# Side-chain changes in a minibinder against a DUF4240 domain-containing protein

The target is a DUF4240 domain-containing protein from Lentzea.

Target sequence: MLSALHRGHKPEDLPLLRFLAEQEALCRGNSQGLGEQAALAGFLLAEHRRPEDVWRHFAIKRANFDTGCAYDVEHLLAAGVAATVDHVRASDHPDRDEVLELLDLSLDEDDLEDWFEHRREWFGA

Starting binder sequence: PPRFSDSPLSPAVVEAVLLYYASRAPGRLDWDDFRARYGPRFTDENLEALKRAFDEWLAREAARRRR

Folding the sequences together gives this model.
């Protein structure tokens, strides 16, 4: 069932996935850890590879201690390592410098693609 | 309010909506409440898909409690 679910990344799903991600960031004060529920919406949004969603992913990651540990930084990099860093550098977002520091990693584009493949297997297996 | 989508939701997205709603108030999968809050944001086709997912979830929960 889940393996079939990863084959249709419809742009029309973006408004709902963004809504779900934003709601997750707002409501994490009452949740312990990153549950299976939050992980799916975040990953589905990341699969759309839109650089502007770095801020939604960051809001989830910083929402509490548990999401800071468990919500992988690769969500923020979903549009590509270089593409995401370029987007953040060009931004006037209040969290710009904090995110640039967070993304100062030795992770490359191949590592990012391996992460996506592993996550697809996790949700599809 | 504007609809989230005029197109059929992918099954993964339907599942993500279900998981989201279930997690906000554990043990409160209330279709009438969901439809009242979010009904205008979905097409009738998507509401039917969401209703099926809610019913399947409730059936799985009932089966799990009997074990």
């Amino acid at each position: 069932m889940l393996s079939a679910l990863h084959r249709g990344h419809k742009p029309e799903d973006l408004p709902l996935l963004r809504f779900l991600a934003e709601q997750e960031a707002l409501c994490r004060g009452n949740s312990q850890g990153l549950g299976e529920q939050a992980a799916l919406a975040g990953f589905l949004l990341a699969e759309h590879r839109r650089p502007e969603d770095v801020w939604r992913h960051f809001a989830i990651k910083r929402a509490n201690f548990d999401t800071g540990c468990a919500y992988d930084v690769e969500h923020l990099l979903a549009a590509g390592v270089a593409a995401t860093v370029d987007h953040v550098r060009a931004s006037d977002h209040p969290d710009r410098d904090e995110v640039l520091e967070l993304l100062d990693l030795s992770l490359d584009e191949d590592d990012l693609e391996d992460w996506f493949e592993h996550r697809r297997e996790w949700f599809g297996a | 309010p504007p609809r989230f989508s005029d197109s059929p939701l992918s099954p993964a997205v339907v599942e993500a909506v279900l998981l989201y709603y279930a997690s906000r108030a554990p043990g409160r999968l209330d279709w009438d409440d969901f439809r009242a809050r979010y009904g205008p944001r979905f097409t009738d086709e998507n509401l039917e898909a969401l209703k099926r997912a809610f019913d399947e979830w409730l059936a799985r929960e009932a089966a799990r409690r009997r074990r």

All structures, and all verdicts on whether a change helps, harms or leaves binding intact, come from computation rather than measurement.

## The binder's first helix

The first design changes Ala12 to Pro and Leu19 to Ala in the binder's first helix, and the predicted result is a major setback. Ala12 lies against target Leu44, and Leu19 against target Gln37 and Leu40. Neither replacement keeps a steady contact, and the binder adopts a different pose. Proline may disturb the helix, and alanine may be too short to reach its partners. The starting sequence remains the template, the best design so far and the basis for further changes.

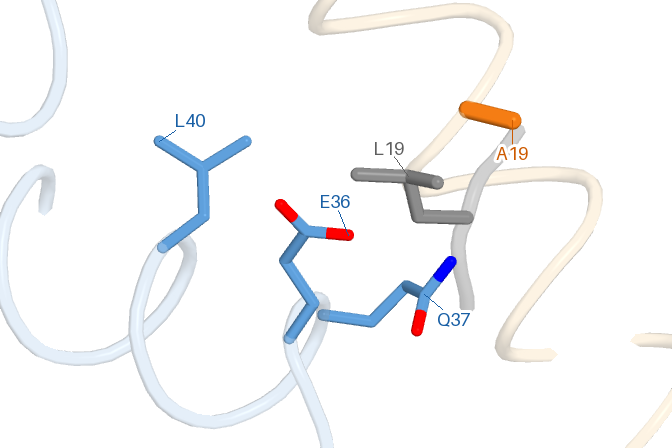
Binder Leu19 to Ala beside target Glu36, Gln37 and Leu40, with the old side chain gray, the new one orange and target residues blue. Dashes in these pictures mark polar contacts in a single prediction; the text counts only contacts that most of the models share.

The variant with Tyr20 to Val, Ala22 to Leu and Arg24 to Glu is predicted to outperform the template. Tyr20 contacts target Phe19, Leu20 and Gln23 and hydrogen-bonds to Gln23, whereas valine retains only Leu20, which binder Val17 now also reaches. Glu24 settles against target Cys27, which arginine merely grazes, and position 22 has no steady contact either way. Binder Ser7 and Val13 lose contact with target Glu12 and Asp13, respectively. A smaller residue at 20 may let the helix seat differently, although no change is isolated. All three enter the template.

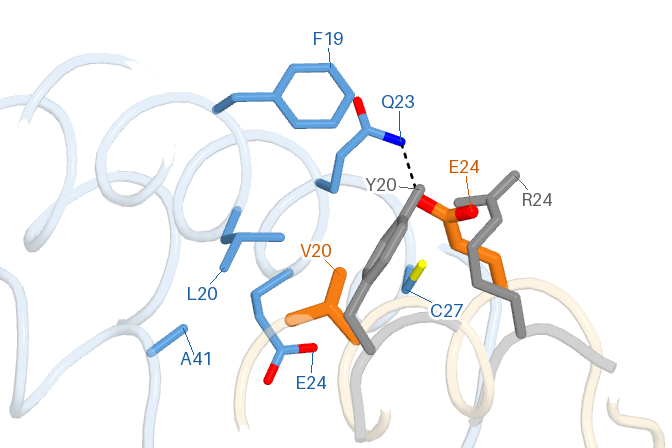
Binder Tyr20 to Val and Arg24 to Glu, with target Phe19, Leu20, Gln23, Glu24 and Cys27.

After Glu15 to Gln and Glu24 to His, modelled binding is on par with the template's. Gln15 rests on target Leu40 as glutamate does, while His24 keeps target Cys27 and adds packing and a hydrogen bond with Gln23. Neither negative charge appears essential, and the template stays as it is.

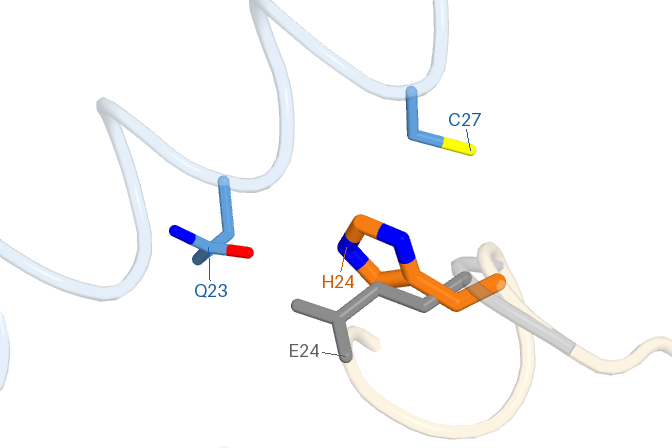
Binder Glu24 to His, with target Gln23 and Cys27.

With Leu9 to Asn, in the loop before the helix, and Leu19 to Gln, predicted affinity holds steady. Asn9 only brushes target Asp13 and Leu16, giving up leucine's firmer contact with Leu16, and Gln19 keeps target Leu40 but loses Gln37. New contacts from binder Ser5 and Ser7 to target Glu12, and from Val13 to target Asp13, may compensate. Neither change is kept.

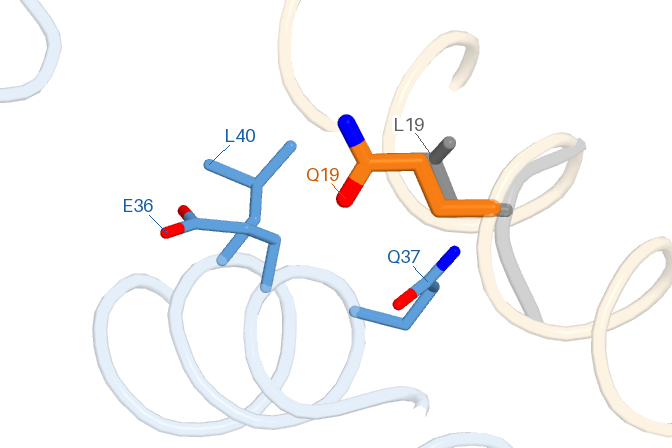
Binder Leu19 to Gln, with target Glu36, Gln37 and Leu40.

## Contacts around target Leu40, Leu44 and Cys27

Our calculations indicate that Ala16 to Tyr, Glu24 to Ile and Tyr38 to Ile together strongly disfavor complex formation. In the template, Ala16 fits against target Leu40 and Ala41, Glu24 meets target Cys27, and Tyr38, in the second helix, lies on target Phe19. The variant cannot be placed reliably and is set aside. A tyrosine ring may not fit where a methyl group does, but the other changes could also contribute.

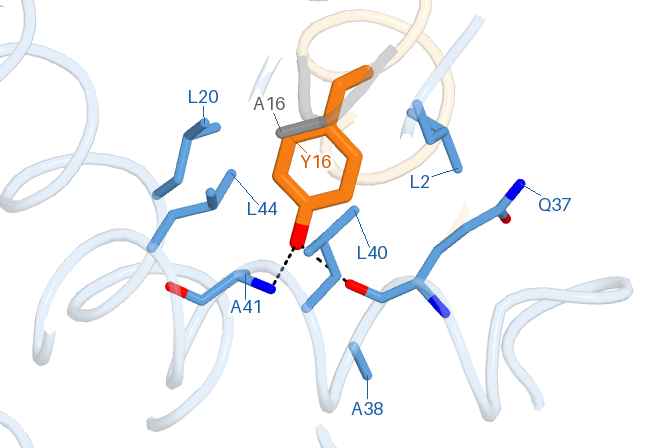
Binder Ala16 to Tyr, with target Leu20, Gln37, Leu40, Ala41 and Leu44.

For Ser5 to Ile, Ala16 to Glu and Tyr38 to Gly, the computed verdict is a heavy loss. Again no dependable pose emerges, and the template stands. Ser5 only skims target Glu12 and Asp13, so suspicion falls on the other two changes: glutamate brings bulk and charge to nonpolar target Leu40 and Ala41, and glycine leaves no side chain to cover target Phe19. Since both designs alter positions 16 and 38 together, their effects cannot be separated.

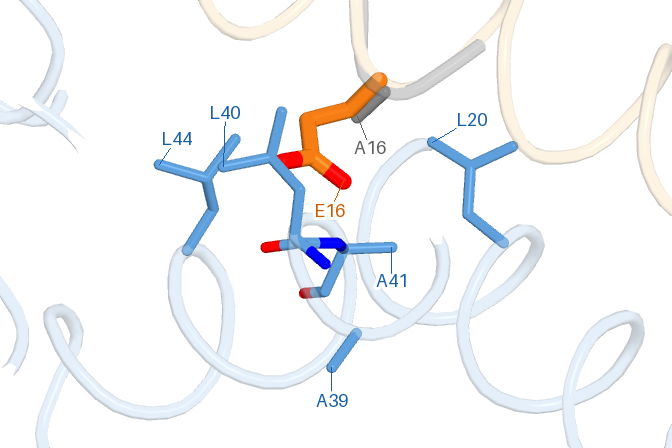
Binder Ala16 to Glu, laid onto the template's pose, with target Leu20, Leu40, Ala41 and Leu44.

Ala12 to Leu with Leu50 to Ile amounts to a predicted improvement. Leucine preserves alanine's contact with target Leu44 and extends to Ala125 at the target's C-terminus. Position 50, in the third helix, has no steady target contact before or after. Wider hydrophobic coverage at position 12 is therefore the likelier explanation, and both changes are carried forward.

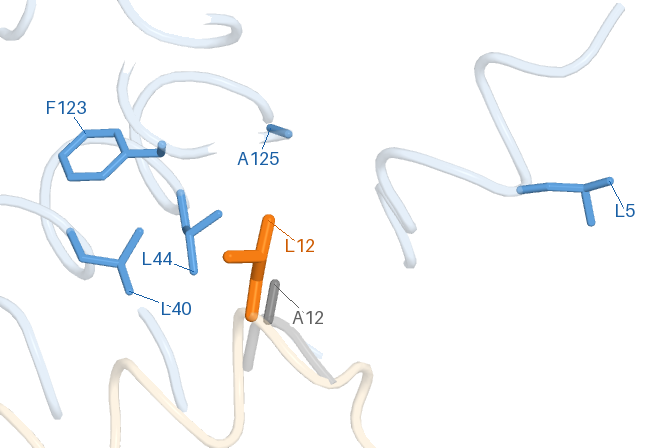
Binder Ala12 to Leu, with target Leu5, Leu40, Leu44, Phe123 and Ala125.

The variant carrying Glu24 to Phe and Arg28 to Gln parallels the template in modelled binding. The ring meets target Gln23 and Cys27, just as glutamate does in this template, and loop position 28 stays clear of the target. Position 24 seems to accept quite different chemistries, and the template is unchanged.

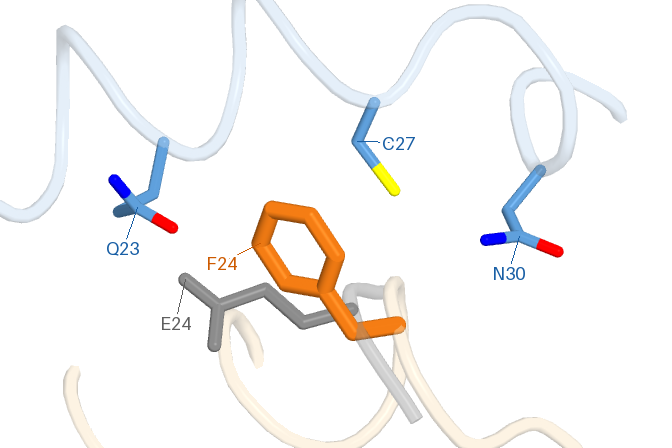
Binder Glu24 to Phe, with target Gln23, Cys27 and Asn30.

Following Ser5 to Thr and Leu19 to Phe, binding is expected to be better than the template's. Phenylalanine has the same target partners as leucine, Gln37 and Leu40. Thr5, like serine, scarcely reaches the target, and binder Ser7 loses a hydrogen bond to target Glu12. The contacts do not explain the gain, although a broad ring might cover its partners more fully. This design becomes the template.

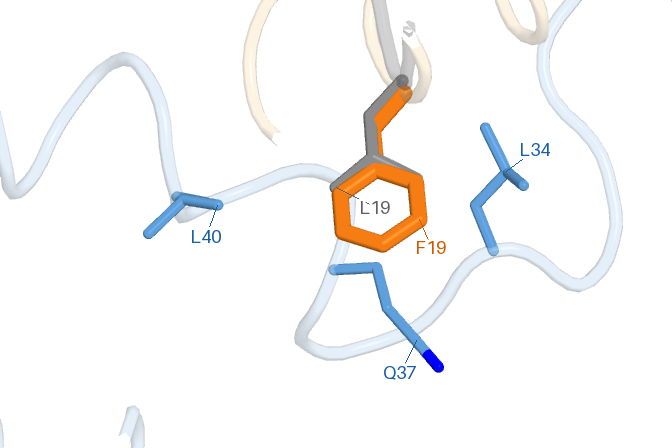
Binder Leu19 to Phe, with target Leu34, Gln37 and Leu40.

## The face around target Leu20 and Gln37

When the binder takes Val20 to Phe, Tyr38 to Trp and Phe42 to Val, its predicted affinity falls sharply. Phe20 adds target Gln23 to Leu20, and Trp38 adds target Leu16 and Leu20 to Phe19, but Val42, in a loop, loses target Leu16. Binder Phe4, Ser7 and Ser10 gain contacts, while Leu12 loses target Ala125, Val17 loses target Leu20, and Glu24 loses the hydrogen bond it makes to target Gln23 in this template. The larger rings may displace the helix, or the ring at 42 may be missed. The changes are dropped.

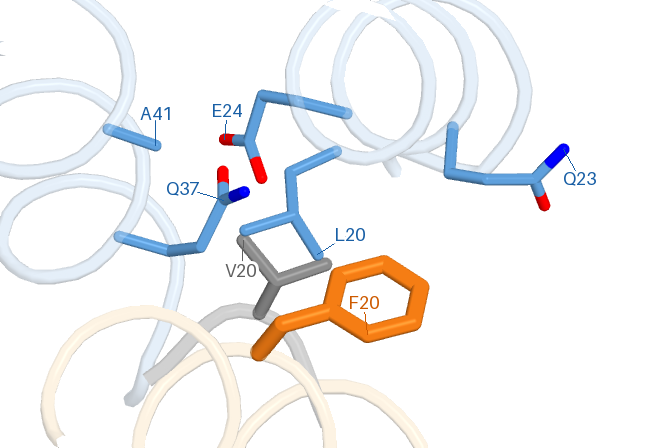
Binder Val20 to Phe, with target Leu20, Gln23, Glu24, Gln37 and Ala41.

Computation suggests that Val20 to Gln with Pro26 to Gly is neutral toward complex formation. Glutamine keeps target Leu20 and adds Gln23, whereas glycine gives up the loop proline's contact with target Asn30. The two effects may cancel, or both may be small. The template is retained.

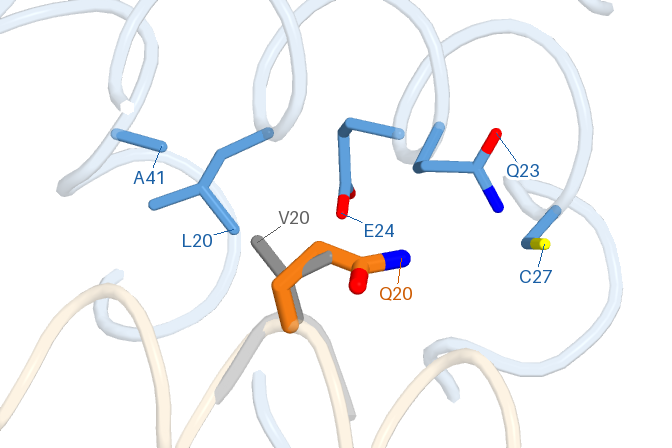
Binder Val20 to Gln, with target Leu20, Gln23, Glu24, Cys27 and Ala41.

For Ser10 to Tyr, Phe19 to Thr and Ser23 to Met, the prediction is a large loss of binding. With no reliable pose, the design is set aside. In the template, Ser10 grazes target Leu5, and Ser23 lightly touches target Glu24, Cys27, Asn30, Ser31 and Leu34, so larger residues may lack room. Threonine, like alanine earlier, may also be too short to span target Gln37 and Leu40.

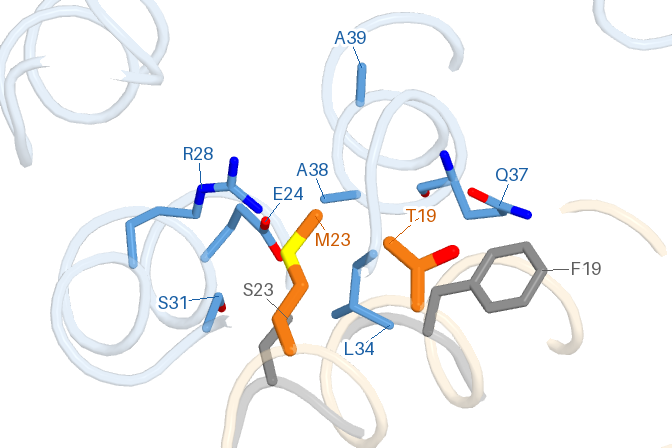
Binder Ser23 to Met and Phe19 to Thr, laid onto the template's pose, with target Glu24, Ser31, Leu34 and Gln37.

## Contacts around target Leu16 and the target's termini

Leu12 to Arg, Val13 to Ile and Phe19 to Leu add up to a neutral change in predicted binding. Arginine trades Leu12's contacts with target His6 and Ala125 for packing and a backbone hydrogen bond with Phe123, and its long stem still meets Leu44. Ile13 firms up valine's faint contacts with target Asp13 and Leu17, and Leu19 retains target Gln37 and Leu40. Gains may offset a cost at position 19, and the template stands.

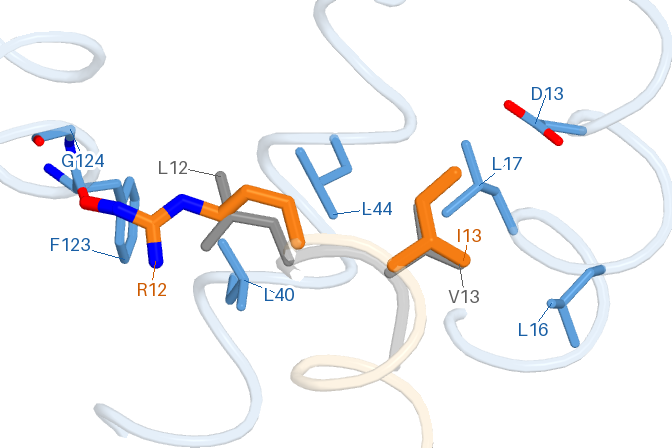
Binder Leu12 to Arg and Val13 to Ile, with target Asp13, Leu17, Leu44 and Phe123.

The variant with Ser10 to Val and Phe42 to Met is predicted to underperform the template by a wide margin. It has no trustworthy pose and is not kept. Valine removes a small polar residue near target Leu5, and methionine removes the ring that rests on target Leu16. Either could be responsible, as each position is also altered in an earlier design that fares poorly.

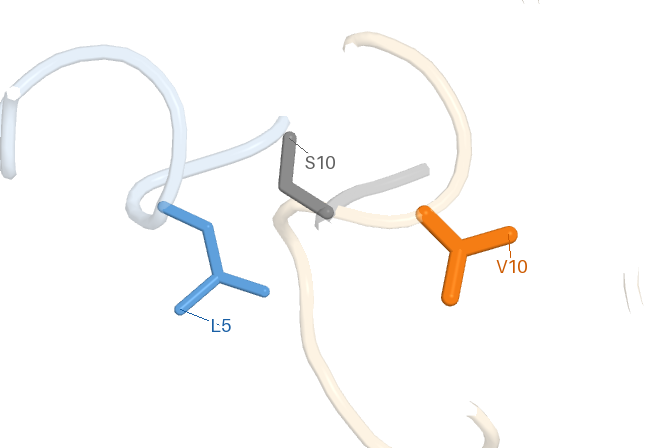
Binder Ser10 to Val, laid onto the template's pose, with target Leu5.

After Leu12 to Phe, Glu24 to Thr and Phe42 to Tyr, computed binding is comparable to the template's. Phe12 keeps target Leu44 and Ala125 and exchanges His6 for Gly124. Thr24 loses the hydrogen bond to target Gln23 and only brushes Gln23 and Cys27, and binder Pro26 leaves target Asn30. Tyr42 still covers target Leu16, which suggests that an aromatic ring is what matters there. The template is unchanged.

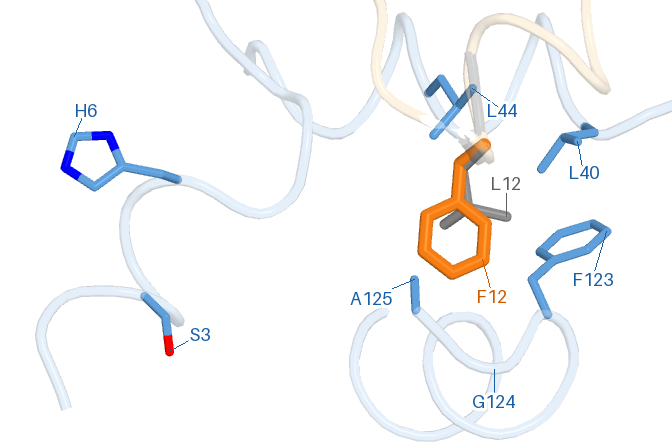
Binder Leu12 to Phe, with target His6, Leu44, Phe123, Gly124 and Ala125.

With Phe4 to Leu, in the N-terminal loop, and Leu12 to Asp, expected affinity drops steeply. Leu4 retains target Leu16 and Phe19, but Asp12 keeps only target Leu44, losing His6 and Ala125, and binder Pro26 again leaves target Asn30. Aspartate probably holds its charge too near a hydrophobic surface, where arginine can extend past it, though the smaller residue at 4 may contribute. Both changes are dropped.

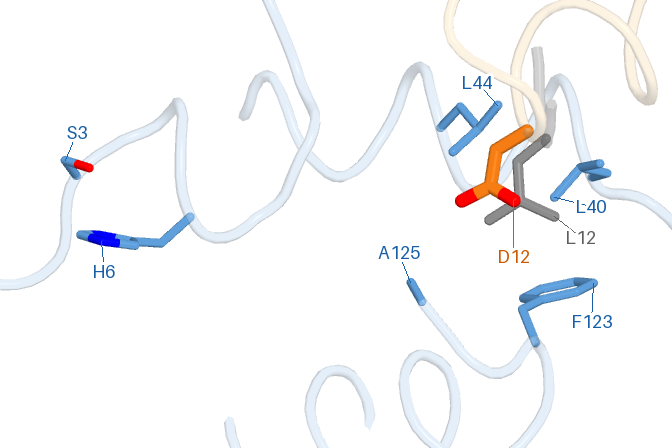
Binder Leu12 to Asp, with target His6, Leu40, Leu44, Phe123 and Ala125.

By our calculations, Phe4 to Val with Leu9 to Lys strongly disfavors the complex. No convincing pose is found, and the template stands. Both original residues lie on target Leu16, and Phe4 also covers target Phe19. Since asparagine is tolerated at position 9, losing the ring at 4 is a plausible cause, although lysine's charge cannot be excluded.

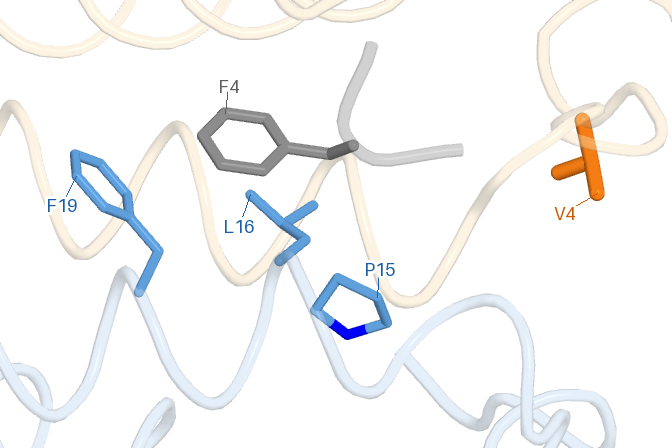
Binder Phe4 to Val, laid onto the template's pose, with target Pro15, Leu16 and Phe19.

## The resulting interface

The best design overall carries Ser5 to Thr, Ala12 to Leu, Leu19 to Phe, Tyr20 to Val, Ala22 to Leu, Arg24 to Glu and Leu50 to Ile. It is predicted to bind far better than the starting sequence, through a confidently modelled interface.

Final binder sequence: PPRFTDSPLSPLVVEAVLFVYLSEAPGRLDWDDFRARYGPRFTDENLEAIKRAFDEWLAREAARRRR

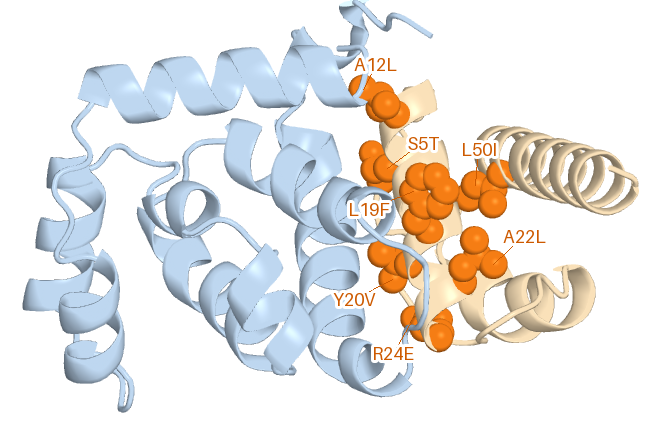
The final complex, with the target pale blue, the binder pale orange and side chains that differ from the start as orange spheres.

The predictions favor a largely hydrophobic binding face. Along the first helix, they favor leucine at 12 against target His6, Leu44 and Ala125, with phenylalanine or arginine tolerated; a small alanine at 16 against target Leu40 and Ala41; and a large residue, preferably phenylalanine, at 19 against target Gln37 and Leu40. Val17 and Val20 cover target Leu20, and Leu22 now reaches target Leu34. Aromatic rings at 4, 38 and 42, assisted by Leu9, cover target Leu16 and Phe19, while the backbone of Pro8 hydrogen-bonds to target Lys10. Position 24, beside target Gln23 and Cys27, accepts varied side chains.

Because changes are made in combination, the cautions are inferences. The predictions argue against proline or aspartate at 12, bulk or charge at 16, short side chains at 19, larger hydrophobic residues at 10, replacing Tyr38, and removing the rings at 4 and 42.